Q: The target is RNA polymerase subunit sigma-70 from an unclassified Methylobacterium.

Target sequence: MQDQEHGSEGVDREDWLDRINRNDLRSAKPQAIAAACRRLNPERDVLLRGRLLDHLAKLATDHLAMRVDRRLPNEGRDAIGEVVGNMVASIIDPDAADGRGFEHSFINKLEHRLIDHVRRWRRETVVIEPQLSDEVTGHALERPDGYGLSPEDEAMAQDIVAGLPDNYRKAFLLRRAGFAYDAASRSESIAAMLGVTPKTAKAWVEKAHALIHQQLGIRR

Starting minibinder: MSKFLRFQILKKFPNKSPRELGEIILDINEEAFEKTSDPEKRKEIIKITEKQLEALAEYVKRLRKR

Folding the sequences together gives this model.
């Protein structure tokens, strides 16, 4: 649906104002809206540009929410927010070389940005960014193995685990996650993951437990 | 619900066995652990490792149900 054939000055301000007044931005192609945002005068048309950008941001957010893998952090909302924010920045910055892509294929460019963001995030997962938790919807995780330790002793145990020799720490964490020392499947045991015998894996877990209890006794 | 967040390693290494994923989790986090002496950062790395291993254990459990 082409709305300007007047062909006057590259951007038809009055047509965009009329669409906004009629609440009719949904009928315009988003790439046309992006093109308008980049061509409107940033000082004279600040309110008009703002309305167009708000529409694009809402459209982009809704579209990405239908596409994003909800298993990503915060149900994908973190990734969506970053991609939408970067989209807005690219459209309003005349020096952003790739902002023109939103003028040509808005949805496709947006989806490629999401894919690239997720790929970059995955490559940087080892970076110390611990907020995998959605910070619990009011639930505190229970300690399942029942050491009999008080909450204070469990917190202190966490510090002690950080100080364990690497092999004992690894074995301990695997055991706490529920892996067996040995398994019918060769790829699913503590022994297989550590490259040791099941007897050694068990010994390492037992030594880790002993060191933790010894250190708890000293620090009390 | 948040268990999928712990499987981000699975997305990065889609063709790896559970053993290989376990090794990768341990190796990546050990490397990060060795690069810092800050006790609080070390504890954060351990929490991440723990959650990733829990997610791997759950993934393995689901594989066995197939």
């Amino acid at each position: 649906m082409q709305d300007q054939e007047h062909g006057s000055e590259g951007v038809d301000r009055e047509d965009w104002l009329d669409r906004i007044n009629r609440n009719d931005l949904r009928s315009a192609k988003p790439q046309a809206i992006a093109a308008a945002c980049r061509r409107l005068n940033p000082e004279r048309d600040v309110l008009l540009r703002g309305r167009l950008l708000d529409h694009l941001a809402k459209l982009a957010t809704d579209h990405l929410a239908m596409r994003v893998d909800r298993r990503l952090p915060n149900e994908g909302r973190d990734a969506i927010g970053e991609v939408v924010g970067n989209m807005v920045a690219s459209i309003i910055d005349p020096d952003a070389a790739d902002g023109r892509g939103f003028e040509h294929s808005f949805i496709n460019k947006l989806e490629h940005r999401l894919i690239d963001h997720v790929r970059r995030w995955r490559r940087e997962t080892v970076v110390i960014e611990p907020q995998l938790s959605d910070e619990v919807t009011g639930h505190a995780l229970e300690r399942p193995d029942g050491y009999g330790l008080s909450p204070e002793d469990e917190a202190m145990a966490q510090d002690i685990v950080a100080g364990l020799p690497d092999n004992y720490r690894k074995a301990f964490l695997l055991r706490r996650a529920g892996f067996a020392y040995d398994a019918a499947s060769r790829s699913e045991s503590i022994a297989a993951m550590l490259g040791v015998t099941p007897k050694t894996a068990k010994a390492w877990v037992e030594k880790a437990h002993a060191l933790i209890h010894q250190q708890l006794g000293i620090r009390r | 619900m948040s268990k999928f967040l712990r499987f981000q390693i699975l997305k990065k290494f889609p063709n790896k066995s559970p053993r290989e994923l376990g090794e990768i989790i341990l190796d990546i986090n050990e490397e990060a652990f060795e690069k810092t002496s800050d006790p609080e950062k070390r504890k954060e790395i351990i929490k991440i490792t723990e959650k990733q291993l829990e997610a791997l254990a759950e993934y393995v459990k689901r594989l066995r149900k197939r």

A: All structures and outcomes here are computed by a structural model, plausible but never verified by measurement.

Q: Does a variant with p.Leu5Gly, p.Lys11Tyr, p.Thr49Ala and p.Leu53Arg gain or lose affinity? Binder Leu5 and Lys11 have no steady contacts, Thr49 touches target Leu173, and Leu53 touches target Leu173 and Leu174.

A: It loses much predicted affinity, and no reliable pose emerges. Burying a charged arginine against those leucines may be costly, though any of the edits could contribute.

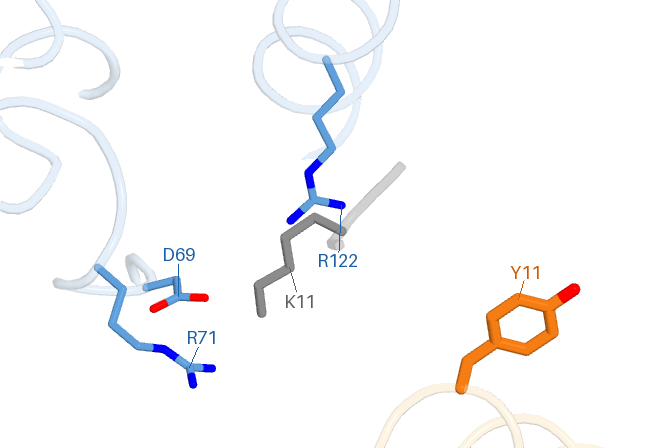
Binder p.Lys11Tyr near target Asp69, Arg71 and Arg122, with the old side chain gray, the new one orange and target residues blue. Throughout, dashed lines are the polar contacts of just the one model drawn; a bond that most other predictions lack is treated as absent in the text.

Q: Do p.Lys12Thr and p.Glu30Trp improve or spoil binding? Lys12 has no steady partner, while Glu30 sits against target Asp166 and Lys170 and forms a salt bridge with Arg169.

A: They are predicted to spoil it badly, leaving the placement uncertain. Tryptophan is probably too bulky and hydrophobic for that charged cluster.

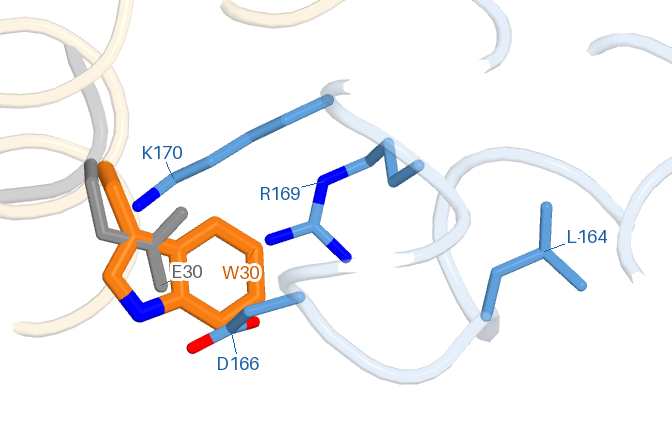
Binder p.Glu30Trp beside target Asp166, Arg169 and Lys170.

Q: Statement: p.Leu5Met, p.Glu30Leu, p.Ile46Val and p.Leu56Trp would impair recognition. True? Besides Leu5 and Glu30, this replaces Ile46, nestled among target Val161, Ala162, Arg169 and Leu173, and Leu56, on target Phe179.

A: True, predicted recognition suffers severely, with no dependable pose. Leucine offers the charged cluster no hydrogen bonds, and valine may underfill the space at binder position 46.

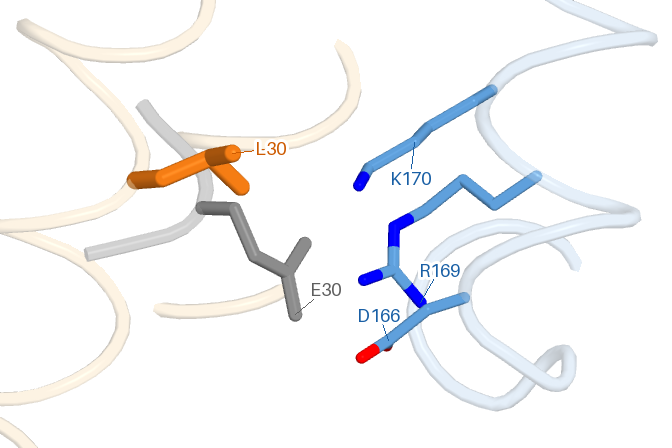
Binder p.Glu30Leu beside target Asp166, Arg169 and Lys170.

Q: Would ordering p.Glu23Ile with p.Glu30Arg give me a better binder? Glu23 rests on target Met193, and Glu30 pairs with target Arg169.

A: No, a far worse one is expected, and the model cannot place it confidently. Arginine might reach target Asp166, but Arg169 and Lys170 would likely repel it.

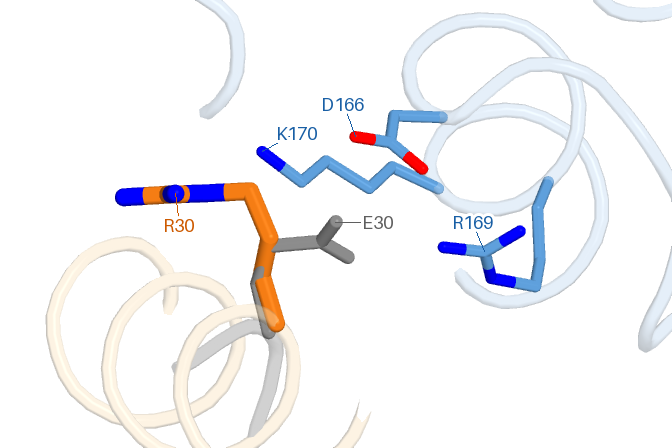
Binder p.Glu30Arg near target Asp166, Arg169 and Lys170.

Q: Do p.Lys43Arg and p.Ala57Met gain or lose affinity? Lys43 forms a salt bridge with target Asp159, and Ala57 touches target Phe179.

A: They gain predicted affinity, making this variant the incumbent. In a shifted pose, Arg43 keeps the bridge and also touches target Gln158, while Met57 covers target Gly178 and Phe179. Both larger side chains plausibly add useful packing.

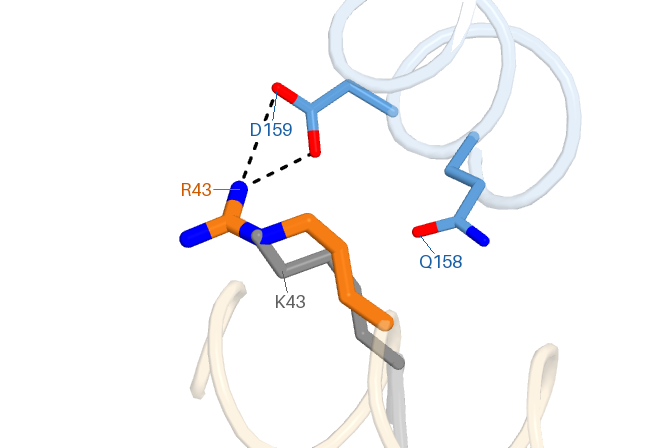
Binder p.Lys43Arg with target Gln158 and Asp159.

Q: Do p.Glu23Leu, p.Leu26Gln and p.Ile46Tyr improve or spoil binding? Glu23 touches target Met193, Leu26 lies on target Lys170 and Leu174, and Ile46 sits by target Val161 and Ala162.

A: They spoil predicted binding heavily, and no trustworthy pose remains. Glutamine may weaken a hydrophobic contact, and tyrosine may crowd the isoleucine's site.

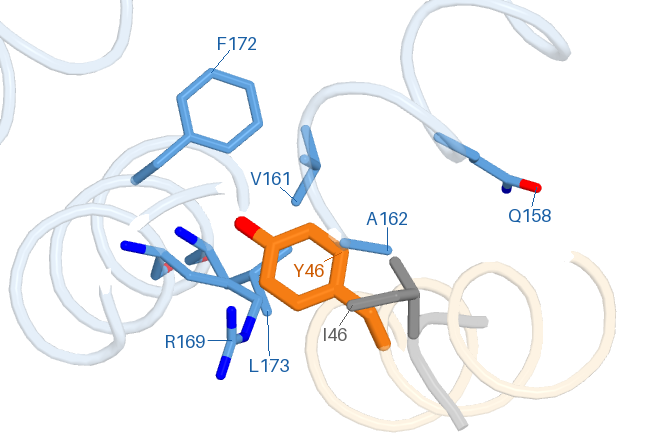
Binder p.Ile46Tyr among target Val161, Ala162, Arg169 and Leu173.

Q: Statement: p.Arg19His, p.Arg43Lys, p.Met57His and p.Arg64Ser would impair recognition. True? Arg19 touches target Ser187 and Ala192, Arg43 pairs with target Asp159, and Met57 covers target Gly178 and Phe179. Arg64 pairs with target Glu188, close to the like-charged Arg186.

A: True, recognition is predicted to weaken. The pose shifts, but His19 and Lys43 keep their predecessors' partners, and His19 and His57 add hydrogen bonds to the target backbone. Ser64 touches nothing steadily, so its lost salt bridge is one possible cause.

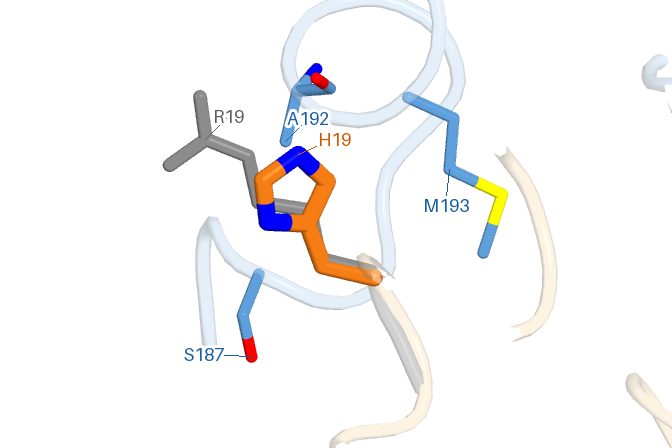
Binder p.Arg19His near target Ser187, Ala192 and Met193.

Q: Would p.Arg19Glu, p.Arg43Leu, p.Ile46Ala and p.Glu50Arg give me a better binder? Arg19 touches target Ser187 and Ala192, and Ile46 touches target Val161 and Ala162. Arg43 and Glu50 pair with target Asp159 and Arg176, respectively.

A: No, a much worse one by prediction, with no settled placement. The edits likely cost both salt bridges, put arginine against arginine and leave a gap at binder position 46.

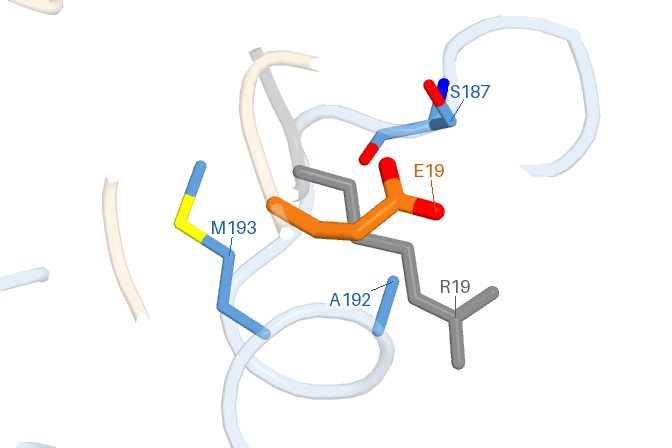
Binder p.Arg19Glu near target Ser187, Ala192 and Met193.

Q: Do p.Arg43His, p.Glu54Gln and p.Met57Leu gain or lose affinity? Arg43 pairs with target Asp159, Glu54 grazes target Ala177, and Met57 covers target Gly178 and Phe179.

A: They lose a great deal of predicted affinity, and the binder sits differently. Gln54 rests on target Ala177 and Leu57 additionally reaches target Glu188, but His43 makes no salt bridge. That suggests position 43 needs a dependable positive charge.

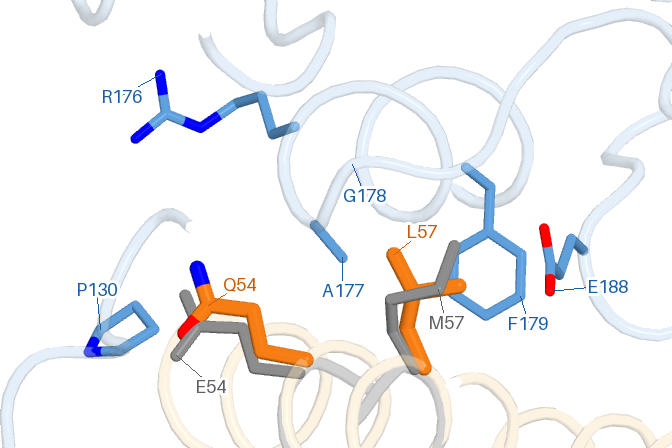
Binder p.Met57Leu and p.Glu54Gln near target Ala177, Gly178, Phe179 and Glu188.

Q: Do p.Arg19Gly and p.Phe33Glu improve or spoil binding? Arg19 touches target Ser187 and Ala192, and Phe33 lies on target Ala162 and Arg169.

A: They spoil it greatly in the model, which finds no convincing pose. Glycine may loosen the binder's second helix, and glutamate gives up a hydrophobic surface.

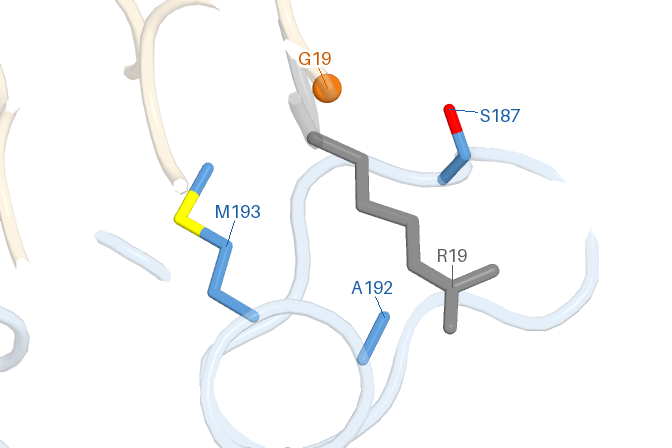
Binder p.Arg19Gly near target Ser187, Ala192 and Met193.

Q: Statement: p.Arg19Thr, p.Lys47Arg, p.Glu50Leu and p.Met57Asn would impair recognition. True? Arg19 touches target Ser187 and Ala192, Lys47 target Gln158, and Met57 target Gly178 and Phe179. Glu50 touches target Leu173 and pairs with Arg176.

A: Not true; predicted recognition improves, and this becomes the incumbent. With the pose shifted, Thr19 meets target Ala192 and Met193, and Arg47 hydrogen-bonds to target Gln158. Leu50 lies on target Arg176 and Ala177, while Asn57 touches target Phe179 and hydrogen-bonds to the Ala177 backbone. Together these seem to outweigh the lost salt bridge.

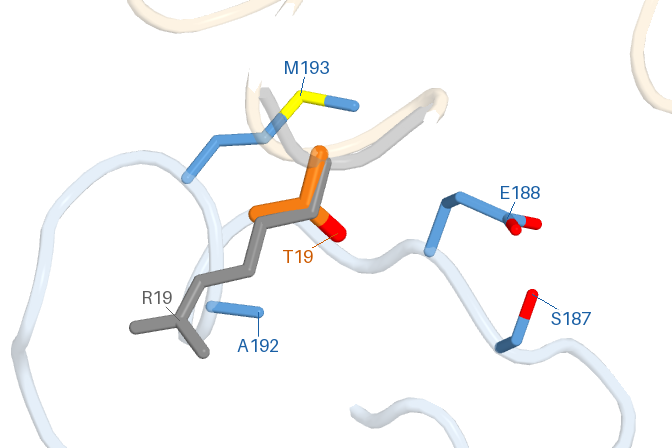
Binder p.Arg19Thr near target Ser187, Ala192 and Met193.

Q: Would p.Glu23Tyr, p.Leu26Tyr, p.Leu50Trp and p.Leu53Tyr give me a better binder? Glu23 touches target Met193, and the leucines lie along the target helix bearing Lys170, Leu173, Leu174, Arg176 and Ala177.

A: No, the prediction is far worse, without a credible pose. So many large rings probably keep the helices from fitting together.

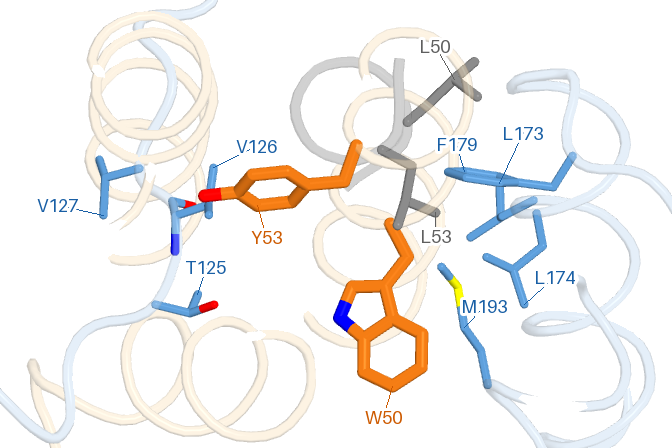
Binder p.Leu50Trp and p.Leu53Tyr near target Leu173, Leu174 and Phe179.

Q: Do p.Ile28Tyr, p.Phe33Glu and p.Leu50Val gain or lose affinity? Ile28 touches target Thr125, Phe33 target Ala162 and Arg169, and Leu50 target Arg176 and Ala177.

A: Predicted affinity drops sharply. The pose shifts, and binder Glu33 and Asp27 gain salt bridges with target Arg169 and Lys170, respectively. However, Tyr28 has no steady contact, Val50 only brushes target Leu173 and Ala177, and binder Thr19, Glu23 and Glu30 each lose packing. The new bridges apparently cannot replace a close fit.

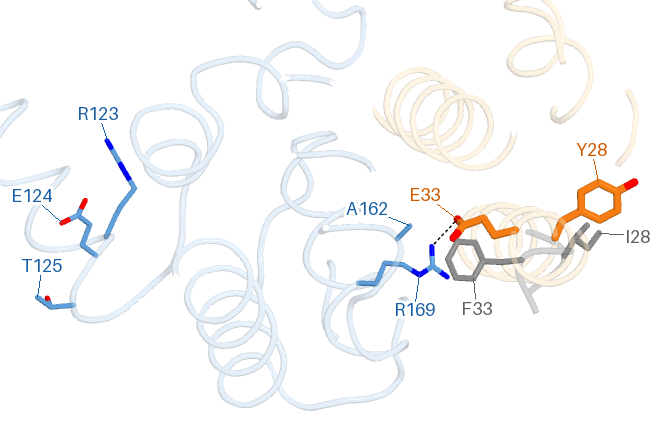
Binder p.Ile28Tyr and p.Phe33Glu with target Thr125, Ala162 and Arg169.

Q: Do p.Lys12Arg and p.Leu26Gln improve or spoil binding? In the incumbent, Lys12 pairs with target Glu124, and Leu26 lies on target Lys170 and Leu174.

A: They are expected to spoil it severely, and the pose becomes unreliable. Arginine preserves the charge, so suspicion falls on the polar glutamine, which also appeared in an earlier losing variant.

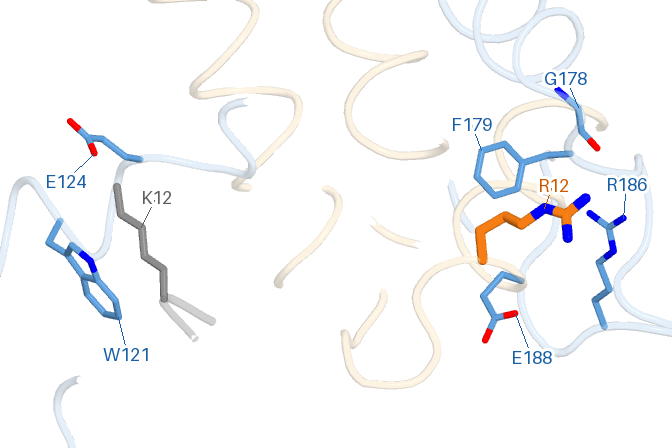
Binder p.Lys12Arg near target Trp121, Glu124 and Arg186.

Q: Statement: p.Glu30Ser, p.Phe33Leu and p.Asn57Met would impair recognition. True? Glu30 now pairs with target Lys170, close to the like-charged Asp166. Phe33 touches target Ala162 and Arg169, and Asn57 meets target Phe179 and the Ala177 backbone.

A: Not true; modelled recognition improves, giving a new incumbent. Ser30 hydrogen-bonds to target Asp166 and Arg169, Leu33 keeps the phenylalanine's partners, and Met57 covers target Gly178 and Phe179. As the pose shifts, binder Asp27 pairs with target Lys170 and binder Arg42 reaches target Ala162. Small, neutral serine may suit mixed charges better than the glutamate, tryptophan, leucine or arginine seen there, though its effect is not isolated.

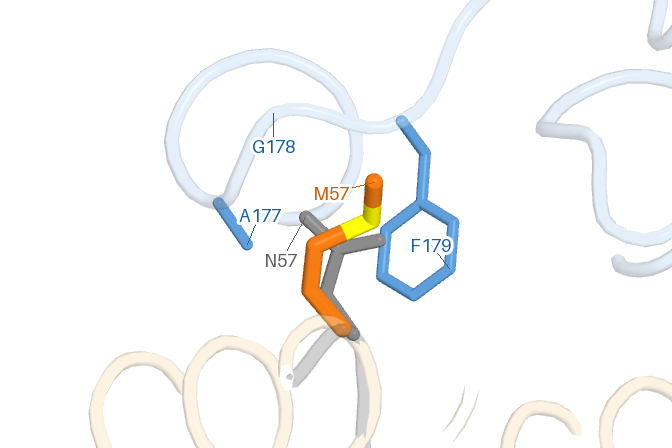
Binder p.Asn57Met with target Ala177, Gly178 and Phe179.

Q: Would p.Ser2Pro and p.Glu23Val give me a better binder? Ser2 has no steady contact, and Glu23 rests on target Met193.

A: No, a roughly equivalent one is predicted, so the incumbent stays. Pro2 also lacks contacts and Val23 still touches target Met193, while a pose shift costs binder Thr19 its hydrogen bond to the target Ser187 backbone. The contact at position 23 seems not to need a charge.

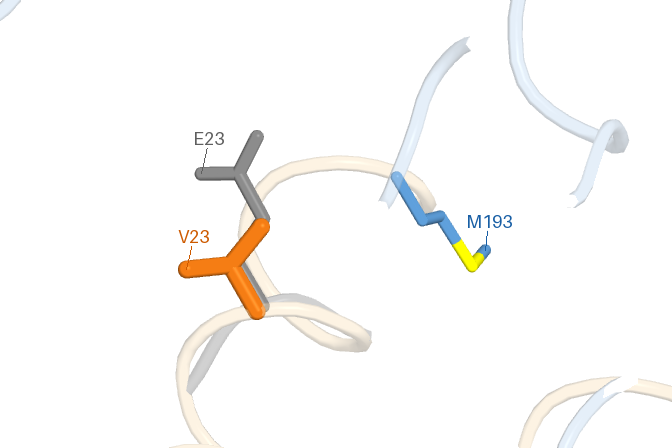
Binder p.Glu23Val beside target Met193.

Q: Which design is best overall?

A: The incumbent carrying p.Arg19Thr, p.Glu30Ser, p.Phe33Leu, p.Lys43Arg, p.Lys47Arg, p.Glu50Leu and p.Ala57Met. It is predicted to bind far better than the start, with a confidently modelled interface.

Its sequence: MSKFLRFQILKKFPNKSPTELGEIILDINSEALEKTSDPEKRREIIRITLKQLEALMEYVKRLRKR

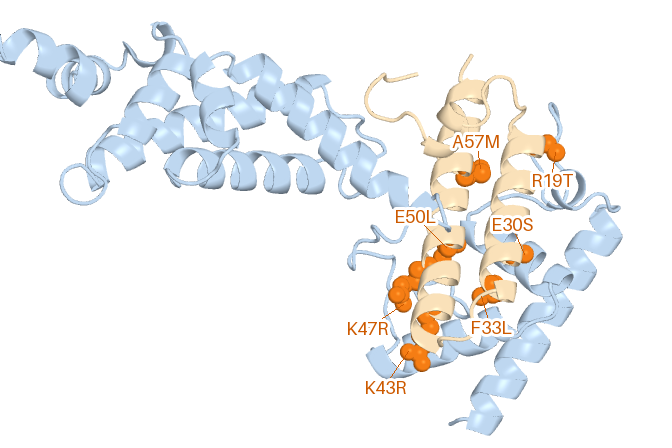
The final complex, with the target pale blue, the binder pale orange and side chains that differ from the start as orange spheres.

Q: What does this target want from a binder?

A: The predictions favor medium-sized hydrophobic side chains on the binder's second and third helices. Leu26, Leu33, Ile46, Leu50 and Leu53 cover the target from Val161 to Ala177, and Leu56 and Met57 meet target Phe179, although position 57 also accommodates asparagine.

Around that core, they favor arginine at binder positions 43, 47 and 64, facing target Asp159, Gln158 and Glu188, respectively. Small polar residues suit position 30, by target Asp166 and Arg169, and position 19, by target Ser187, while binder Asp27 complements target Lys170.

Since edits always come in groups, each preference is an inference. With that caution, the predictions argue against large rings at 26, 30, 46, 50 and 53, smaller side chains at 46 and 50, polar or charged replacements at 26, 33 and 53, and losing the positive charge at 43.